The binder covers a helical face of the bacterial S23 ribosomal protein, where a patch of alanine, glycine and isoleucine is bordered by charged side chains.

Target sequence: MAEKPMDLEERSAVFAIDVRSFVRKLPRTISNIEDVKQLVRASGSVAANCIEADEALGEKDRVMKFRTCRKEAKESQLWLRLVYTAGNTGIEETQRQLRQEAHELKLIFSSIVKKLE

Starting minibinder, 74 residues: SDANLNPEQIVEKLLDPDYFDFLVDIAHHEKDKKIKKAAQRTGIFAVLIVGGEGTPHNIKMARKYHKELMELIN

Modelled complex:
Amino acid sequence: MAEKPMDLEERSAVFAIDVRSFVRKLPRTISNIEDVKQLVRASGSVAANCIEADEALGEKDRVMKFRTCRKEAKESQLWLRLVYTAGNTGIEETQRQLRQEAHELKLIFSSIVKKLE
Amino acid sequence: SDANLNPEQIVEKLLDPDYFDFLVDIAHHEKDKKIKKAAQRTGIFAVLIVGGEGTPHNIKMARKYHKELMELIN
């Protein structure tokens, strides 16, 4: 039987974990030290708020958690764009893939929030 | 014992790179959806705590999901 598509919580968790693996490969420049901290925080927050939305008891709280997911996905996009890869093509390809995933998560959370408002 | 870690014990456990690698392996390969979910959730709060957001809330959530994971795999 074909494997089912990953649900949103799982997809968000994988994103956050993959960001952690990615940042280990980055050069430790002054800017990357700061930008990586922001990226790790933002991507983890996407996943954590998605978990909390899935377990929310009230719709008002659930909507607020998804709004936070949207905000943090957008912020993750920013930090992924800003981190320095030193021209390493393999690292740049991973960066591009993660930027695209952050963008897609942002769009998904935007759609969910629009439907719930 | 291993399932019921206090706040200091869970933080120490989450700082163990072997434990984090264990969580990641489960998150990517485990077929049991409940076990996979518990490991993924534990890993997420681990990322937050290790990254400097070791708030009481995040520690509480890490303890909860770690306990769920240990109870599922024992």
């Amino acid at each position: 039987m074909a494997e089912k598509p990953m649900d949103l919580e799982e997809r968000s968790a994988v994103f956050a974990i993959d960001v952690r693996s990615f940042v280990r490969k980055l050069p430790r420049t002054i800017s990357n030290i700061e930008d990586v901290k922001q990226l790790v925080r933002a991507s983890g927050s996407v996943a954590a708020n998605c978990i909390e939305a899935d377990e929310a008891l009230g719709e008002k709280d659930r909507v607020m958690k998804f709004r936070t997911c949207r905000k943090e996905a957008k912020e993750s996009q920013l930090w992924l764009r800003l981190v320095y890869t030193a021209g390493n093509t393999g690292i740049e390809e991973t960066q591009r893939q993660l930027r695209q995933e952050a963008h897609e998560l942002k769009l998904i959370f935007s759609s969910i929030v629009k439907k719930l408002e | 014992s291993d399932a019921n870690l206090n706040p200091e014990q869970i933080v120490e456990k989450l700082l163990d790179p072997d434990y984090f690698d264990f969580l990641v392996d489960i998150a990517h390969h485990e077929k049991d959806k409940k076990i996979k979910k518990a490991a993924q959730r534990t890993g997420i709060f681990a990322v937050l705590i290790v990254g400097g957001e070791g708030t009481p809330h995040n520690i509480k959530m890490a303890r909860k999901y770690h306990k769920e994971l240990m109870e599922l795999i024992n």

The binder's third helix lies across target A13, G44, A47, A48 and I51. Its second helix meets target I17 and R20, and its fourth reaches target E52 and E55. All structures and binding outcomes here are predictions, with no measurements behind them.

Q: What do I44N and Y65F do to the starting design?

A: Predicted affinity falls sharply, and both are discarded. Binder I44, in helix 3, rests against target A13, A47, A48 and I51, while binder Y65, in helix 4, touches target I51 and hydrogen-bonds to E55. The mutant cannot be placed reliably on the target. A polar amide probably suits that nonpolar patch poorly, but phenylalanine also lacks the bonding hydroxyl, and the trial cannot separate the two.

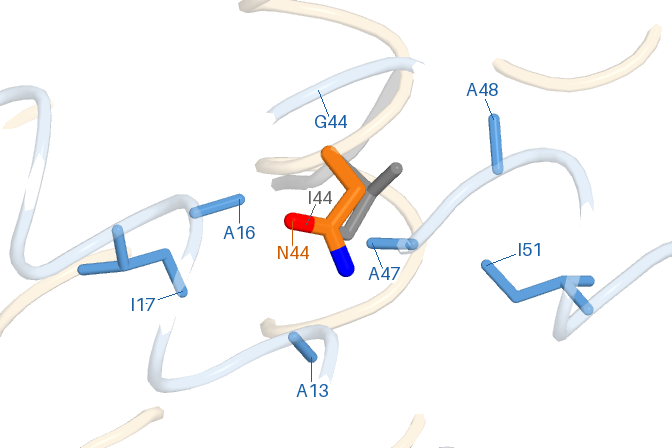
I44N with target A13, A47, A48 and I51, showing the old side chain in gray, the new in orange and target residues in blue. Each close-up shows one of several predicted models, with close polar atoms joined by dashes; the text goes by what most predictions agree on, which may be fewer bonds.

Q: How does R41K, in helix 3, fare?

A: Predicted affinity rises, making this the best design so far. The arginine forms salt bridges with target E9 and E55 and leans on I51, whereas the lysine only grazes I51. Binder K37 also loses its bridge to target E9. These losses do not explain the gain.

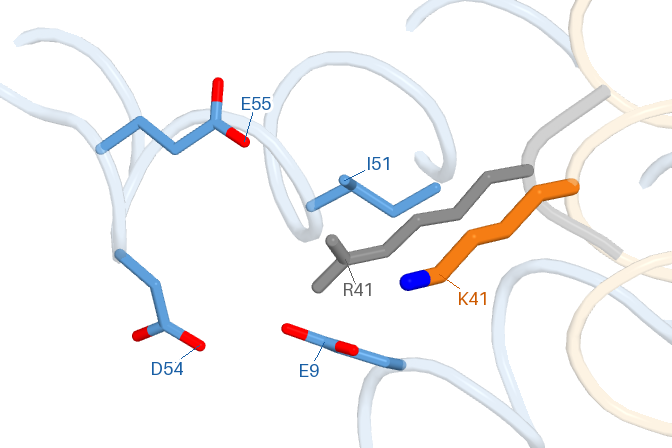
R41K with target E9, I51, D54 and E55.

Q: With K41 in place, what follows from L15E and V47L?

A: A large fall in predicted affinity rules the pair out. Binder V47, in helix 3, fits among target A16, R20, V40 and G44, but leucine keeps only R20, suggesting it is too long for the space. In helix 1, glutamate gives up L15's faint contact with target R20. Either mutation could be responsible.

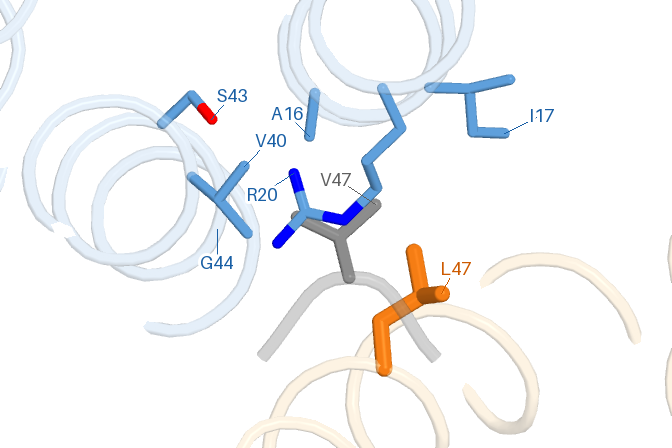
V47L with target A16, R20, V40 and G44.

Q: What about A27S with I44Y?

A: Predicted affinity falls steeply, so neither stays. Binder A27, in helix 2, lightly touches target V14 and I17, and I44 covers the alanine patch. With both replaced, no dependable bound arrangement emerges. Tyrosine may be too bulky where the helices meet, though the serine could contribute.

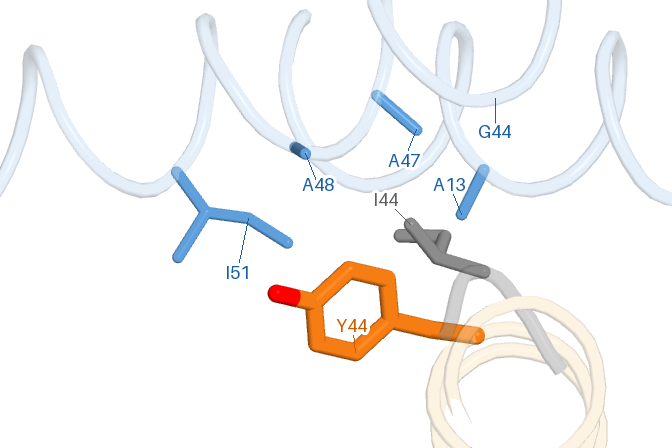
I44Y with target A13, A47, A48 and I51.

Q: What happens with L15I and I44V?

A: Predicted affinity rises greatly, and both mutations are carried forward. Valine touches the same target residues as isoleucine (A13, A47, A48 and I51), and binder position 15 still only brushes target R20. Elsewhere, binder K37 regains its bridge to target E9, binder K41 settles against target I51, and binder L48 reaches target A48. The smaller valine may let helix 3 seat more closely, although its effect is not isolated.

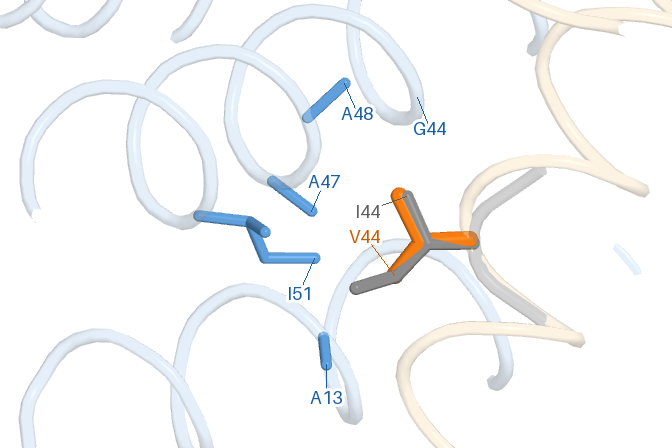
I44V with target A13, A47, A48 and I51.

Q: How do V24I and E53W compare with the best design so far?

A: Predicted affinity falls, and the pair is dropped. Binder V24, in helix 2, sits against target I17, while isoleucine merely skims I17 and S21. In the binder's loop, tryptophan contacts target R41 as glutamate does. Binder F20 loses target I17 and binder V47 loses target V40, so added bulk may disturb the fit.

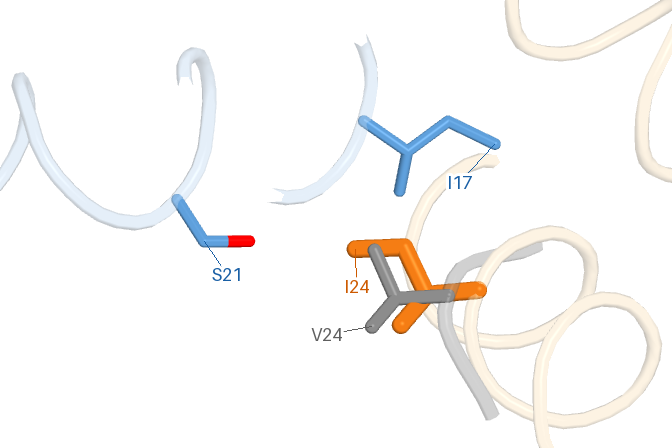
V24I with target I17 and S21.

Q: What is the effect of L14K with K37E?

A: The pair lowers predicted affinity and is set aside. Binder L14, in helix 1, makes a backbone hydrogen bond to target R20, and binder K37, in helix 3, bridges to target D7 and E9. Neither replacement holds a lasting contact. Each has the same charge as its position's former partners, so repulsion is plausible at both sites.

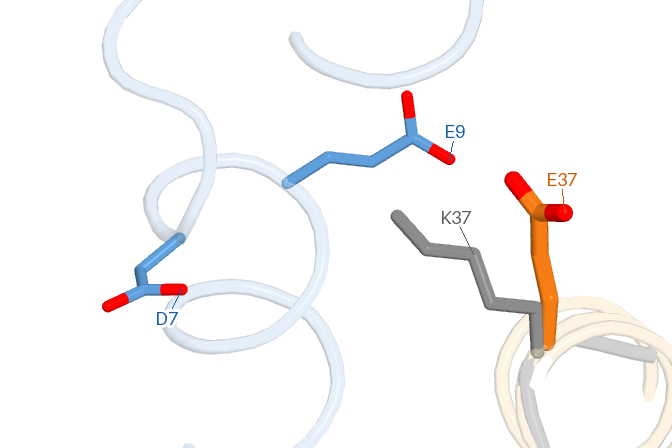
K37E with target D7 and E9.

Q: What does G51D do on its own?

A: It brings a steep fall in predicted affinity, so glycine stays. Binder G51 lies just within reach of target K37, V40 and R41. Aspartate gains a salt bridge to target R20 and presses on V40, but binder L14 loses its bond to R20, and binder V47 loses target V40 and G44. The new bridge seems to cost more than it supplies.

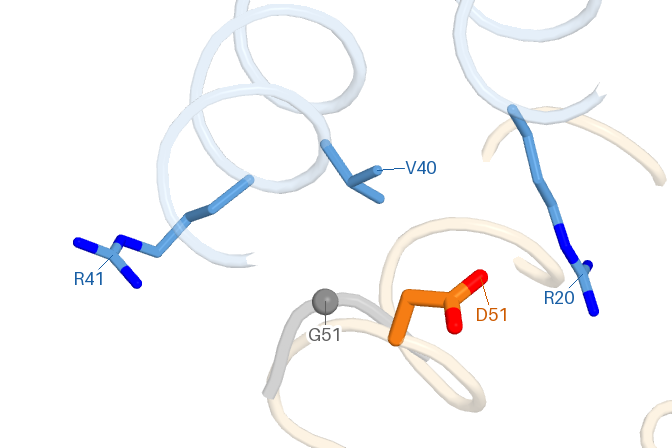
G51D with target R20, V40 and R41.

Q: How does the design respond to A27M and A46R?

A: Predicted affinity falls a long way, and neither is kept. Methionine turns A27's light touch into packing against target I17. In helix 3, arginine replaces an alanine that grazes target R20, bringing two positive charges together. Binder L14's bond to target R20 and binder D21's bridge to target R24 disappear, as does binder V24's contact with target I17. Repulsion, crowding or both may be at work.

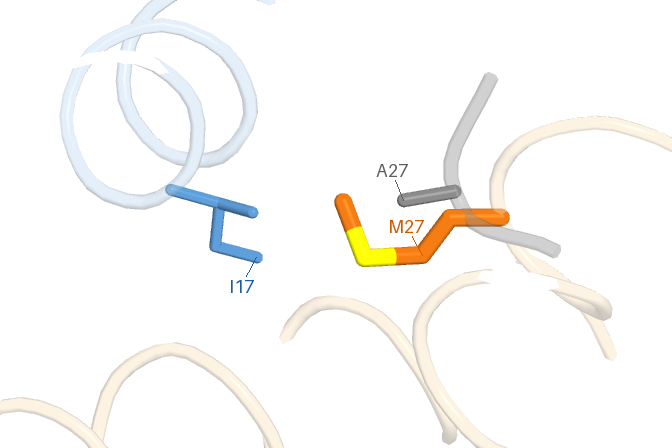
A27M with target I17.

Q: What comes of L48H, in helix 3?

A: Predicted affinity falls, so leucine remains. Both side chains lie on target G44, S45 and A48, although with histidine, binder V47 loses target V40. A flat, more polar ring probably matches this shallow surface less well than leucine does.

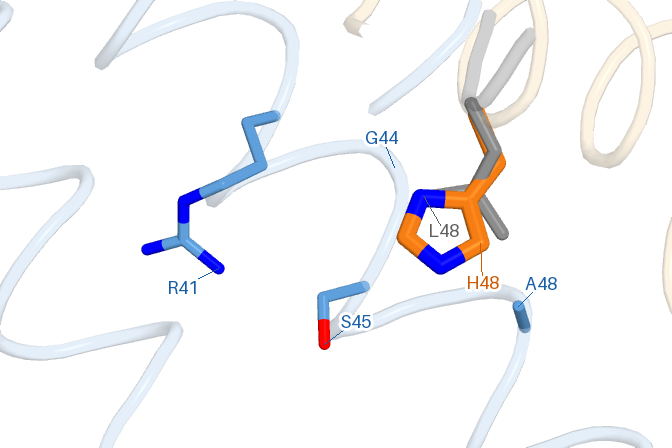
L48H with target R41, G44, S45 and A48.

Q: And H28T, in helix 2?

A: The fall in predicted affinity is large, and histidine is retained. Binder H28 hydrogen-bonds to target D18, whereas threonine finds no stable partner, probably because it is too short. Binder V24 also loses its hold on target I17.

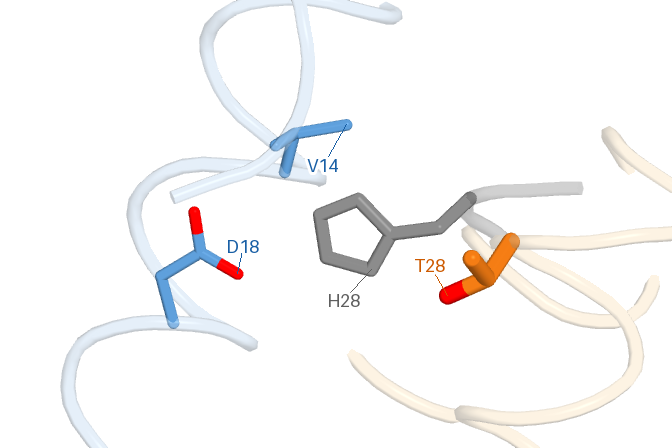
H28T with target V14 and D18.

Q: What happens when V24K is combined with K41R?

A: Predicted affinity rises, and this becomes the best design so far. Binder K24 keeps valine's contact with target I17 and adds packing and a hydrogen bond to S21, as suits a long chain with a polar tip. Binder R41 keeps lysine's contacts with target E9 and I51 and adds a bridge to E55, while binder K37 loses its bridges to target D7 and E9. Since lysine outranks arginine at 41 in the starting design, the gain may come from V24K or from the changed surroundings of 41.

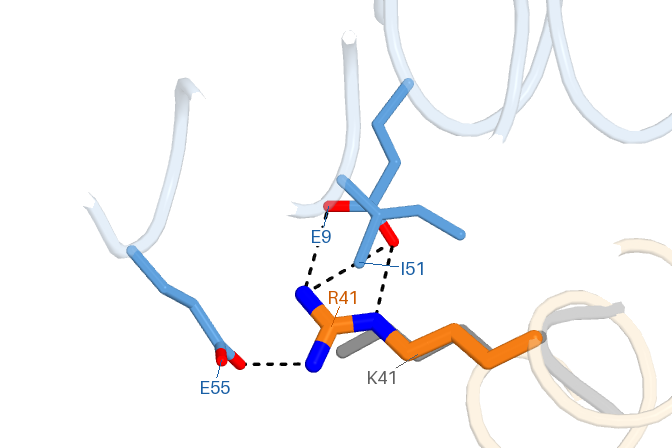
K41R with target E9, I51 and E55.

Q: Starting from that design, what does L14E do?

A: It lowers predicted affinity and is not adopted. The backbone hydrogen bond to target R20 disappears, along with binder V50's contact there. Glutamate might be expected to attract arginine, yet it makes no persistent contact. The side chain may matter mainly for how it positions the backbone.

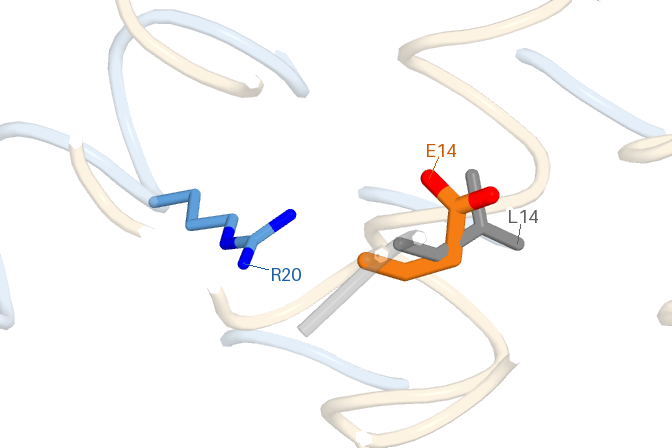
L14E with target R20.

Q: How do P17Y and V44W fare together?

A: Predicted affinity falls heavily, and both are rejected. Binder P17, in helix 2, only brushes target R24, while V44 sits on the alanine patch. The mutant's position on the target is uncertain. Tryptophan probably overfills the site, as tyrosine may, but replacing the proline could also matter.

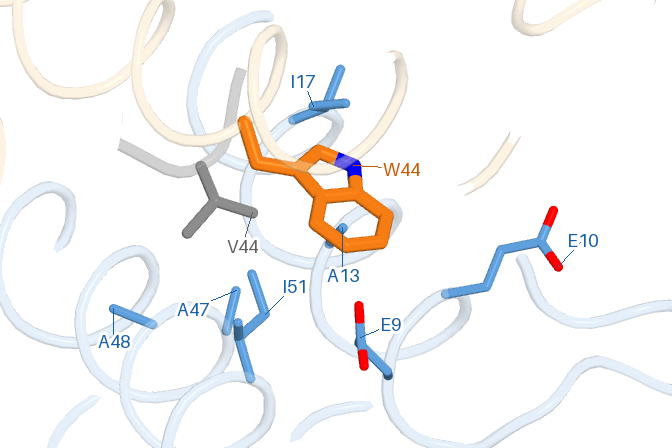
V44W with target A13, A47, A48 and I51.

Q: What results from L14Q and E53D?

A: Predicted affinity holds about level, and the best design so far is unchanged. Unlike lysine and glutamate, glutamine at 14 preserves the backbone bond to target R20, so that bond does not require leucine. The shorter aspartate loosens the loop's contact with target R41.

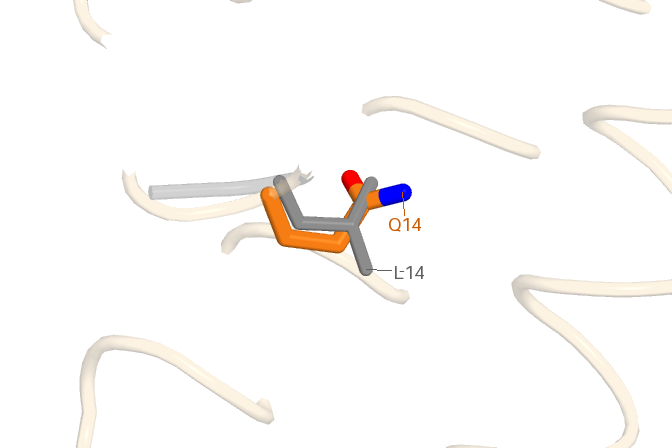
L14Q, with no target residue near enough to be drawn.

Q: What do D21Y and H57K change?

A: Predicted affinity stays much the same, and neither is carried forward. In helix 2, tyrosine trades D21's salt bridge with target R24 for a hydrogen bond. In helix 4, lysine trades H57's hydrogen bond with target E52 for a salt bridge, but approaches the like-charged target K65. Gains and losses may cancel.

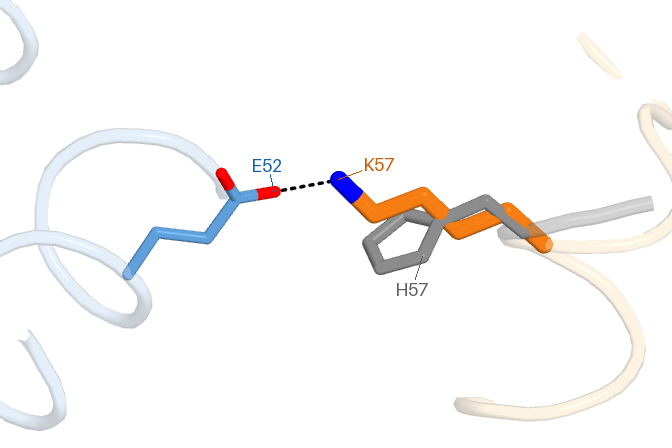
H57K with target E52.

The best design overall carries L15I, V24K and I44V, with arginine back at 41. Its modelled interface is confident, and its predicted affinity is far above that of the start.

Final sequence: SDANLNPEQIVEKLIDPDYFDFLKDIAHHEKDKKIKKAAQRTGVFAVLIVGGEGTPHNIKMARKYHKELMELIN

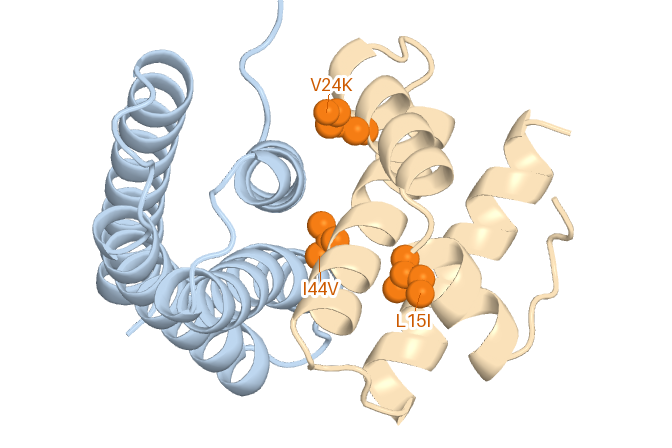
The final complex, with the target in pale blue, the binder in pale orange and the side chains that differ from the start as orange spheres.

Against this target, the predictions favor a nonpolar core of modest side chains on binder helix 3: V44 on target A13, A47, A48 and I51, V47 among target A16, R20, V40 and G44, and L48 over target G44, S45 and A48. Binder F20 extends the packing to target I17 and R20.

Around that core, they favor polar groups long enough to reach their partners: binder H28 to target D18, and binder K24 to target S21. Binder position 41 takes lysine or arginine near target E9, while positions 21 and 57 appear to accept different bonding partners for target R24 and E52. Near target R20, the favored designs keep glycine at binder 51 and an uncharged residue at binder 14, with its backbone hydrogen bond intact.

The predictions disfavor histidine at binder 48, threonine at 28 and a new salt bridge that displaces existing contacts. Less certainly, because these mutations come in pairs, they also argue against polar or aromatic residues at 44, extra length at 47, positive charge at 46 and negative charge at 37.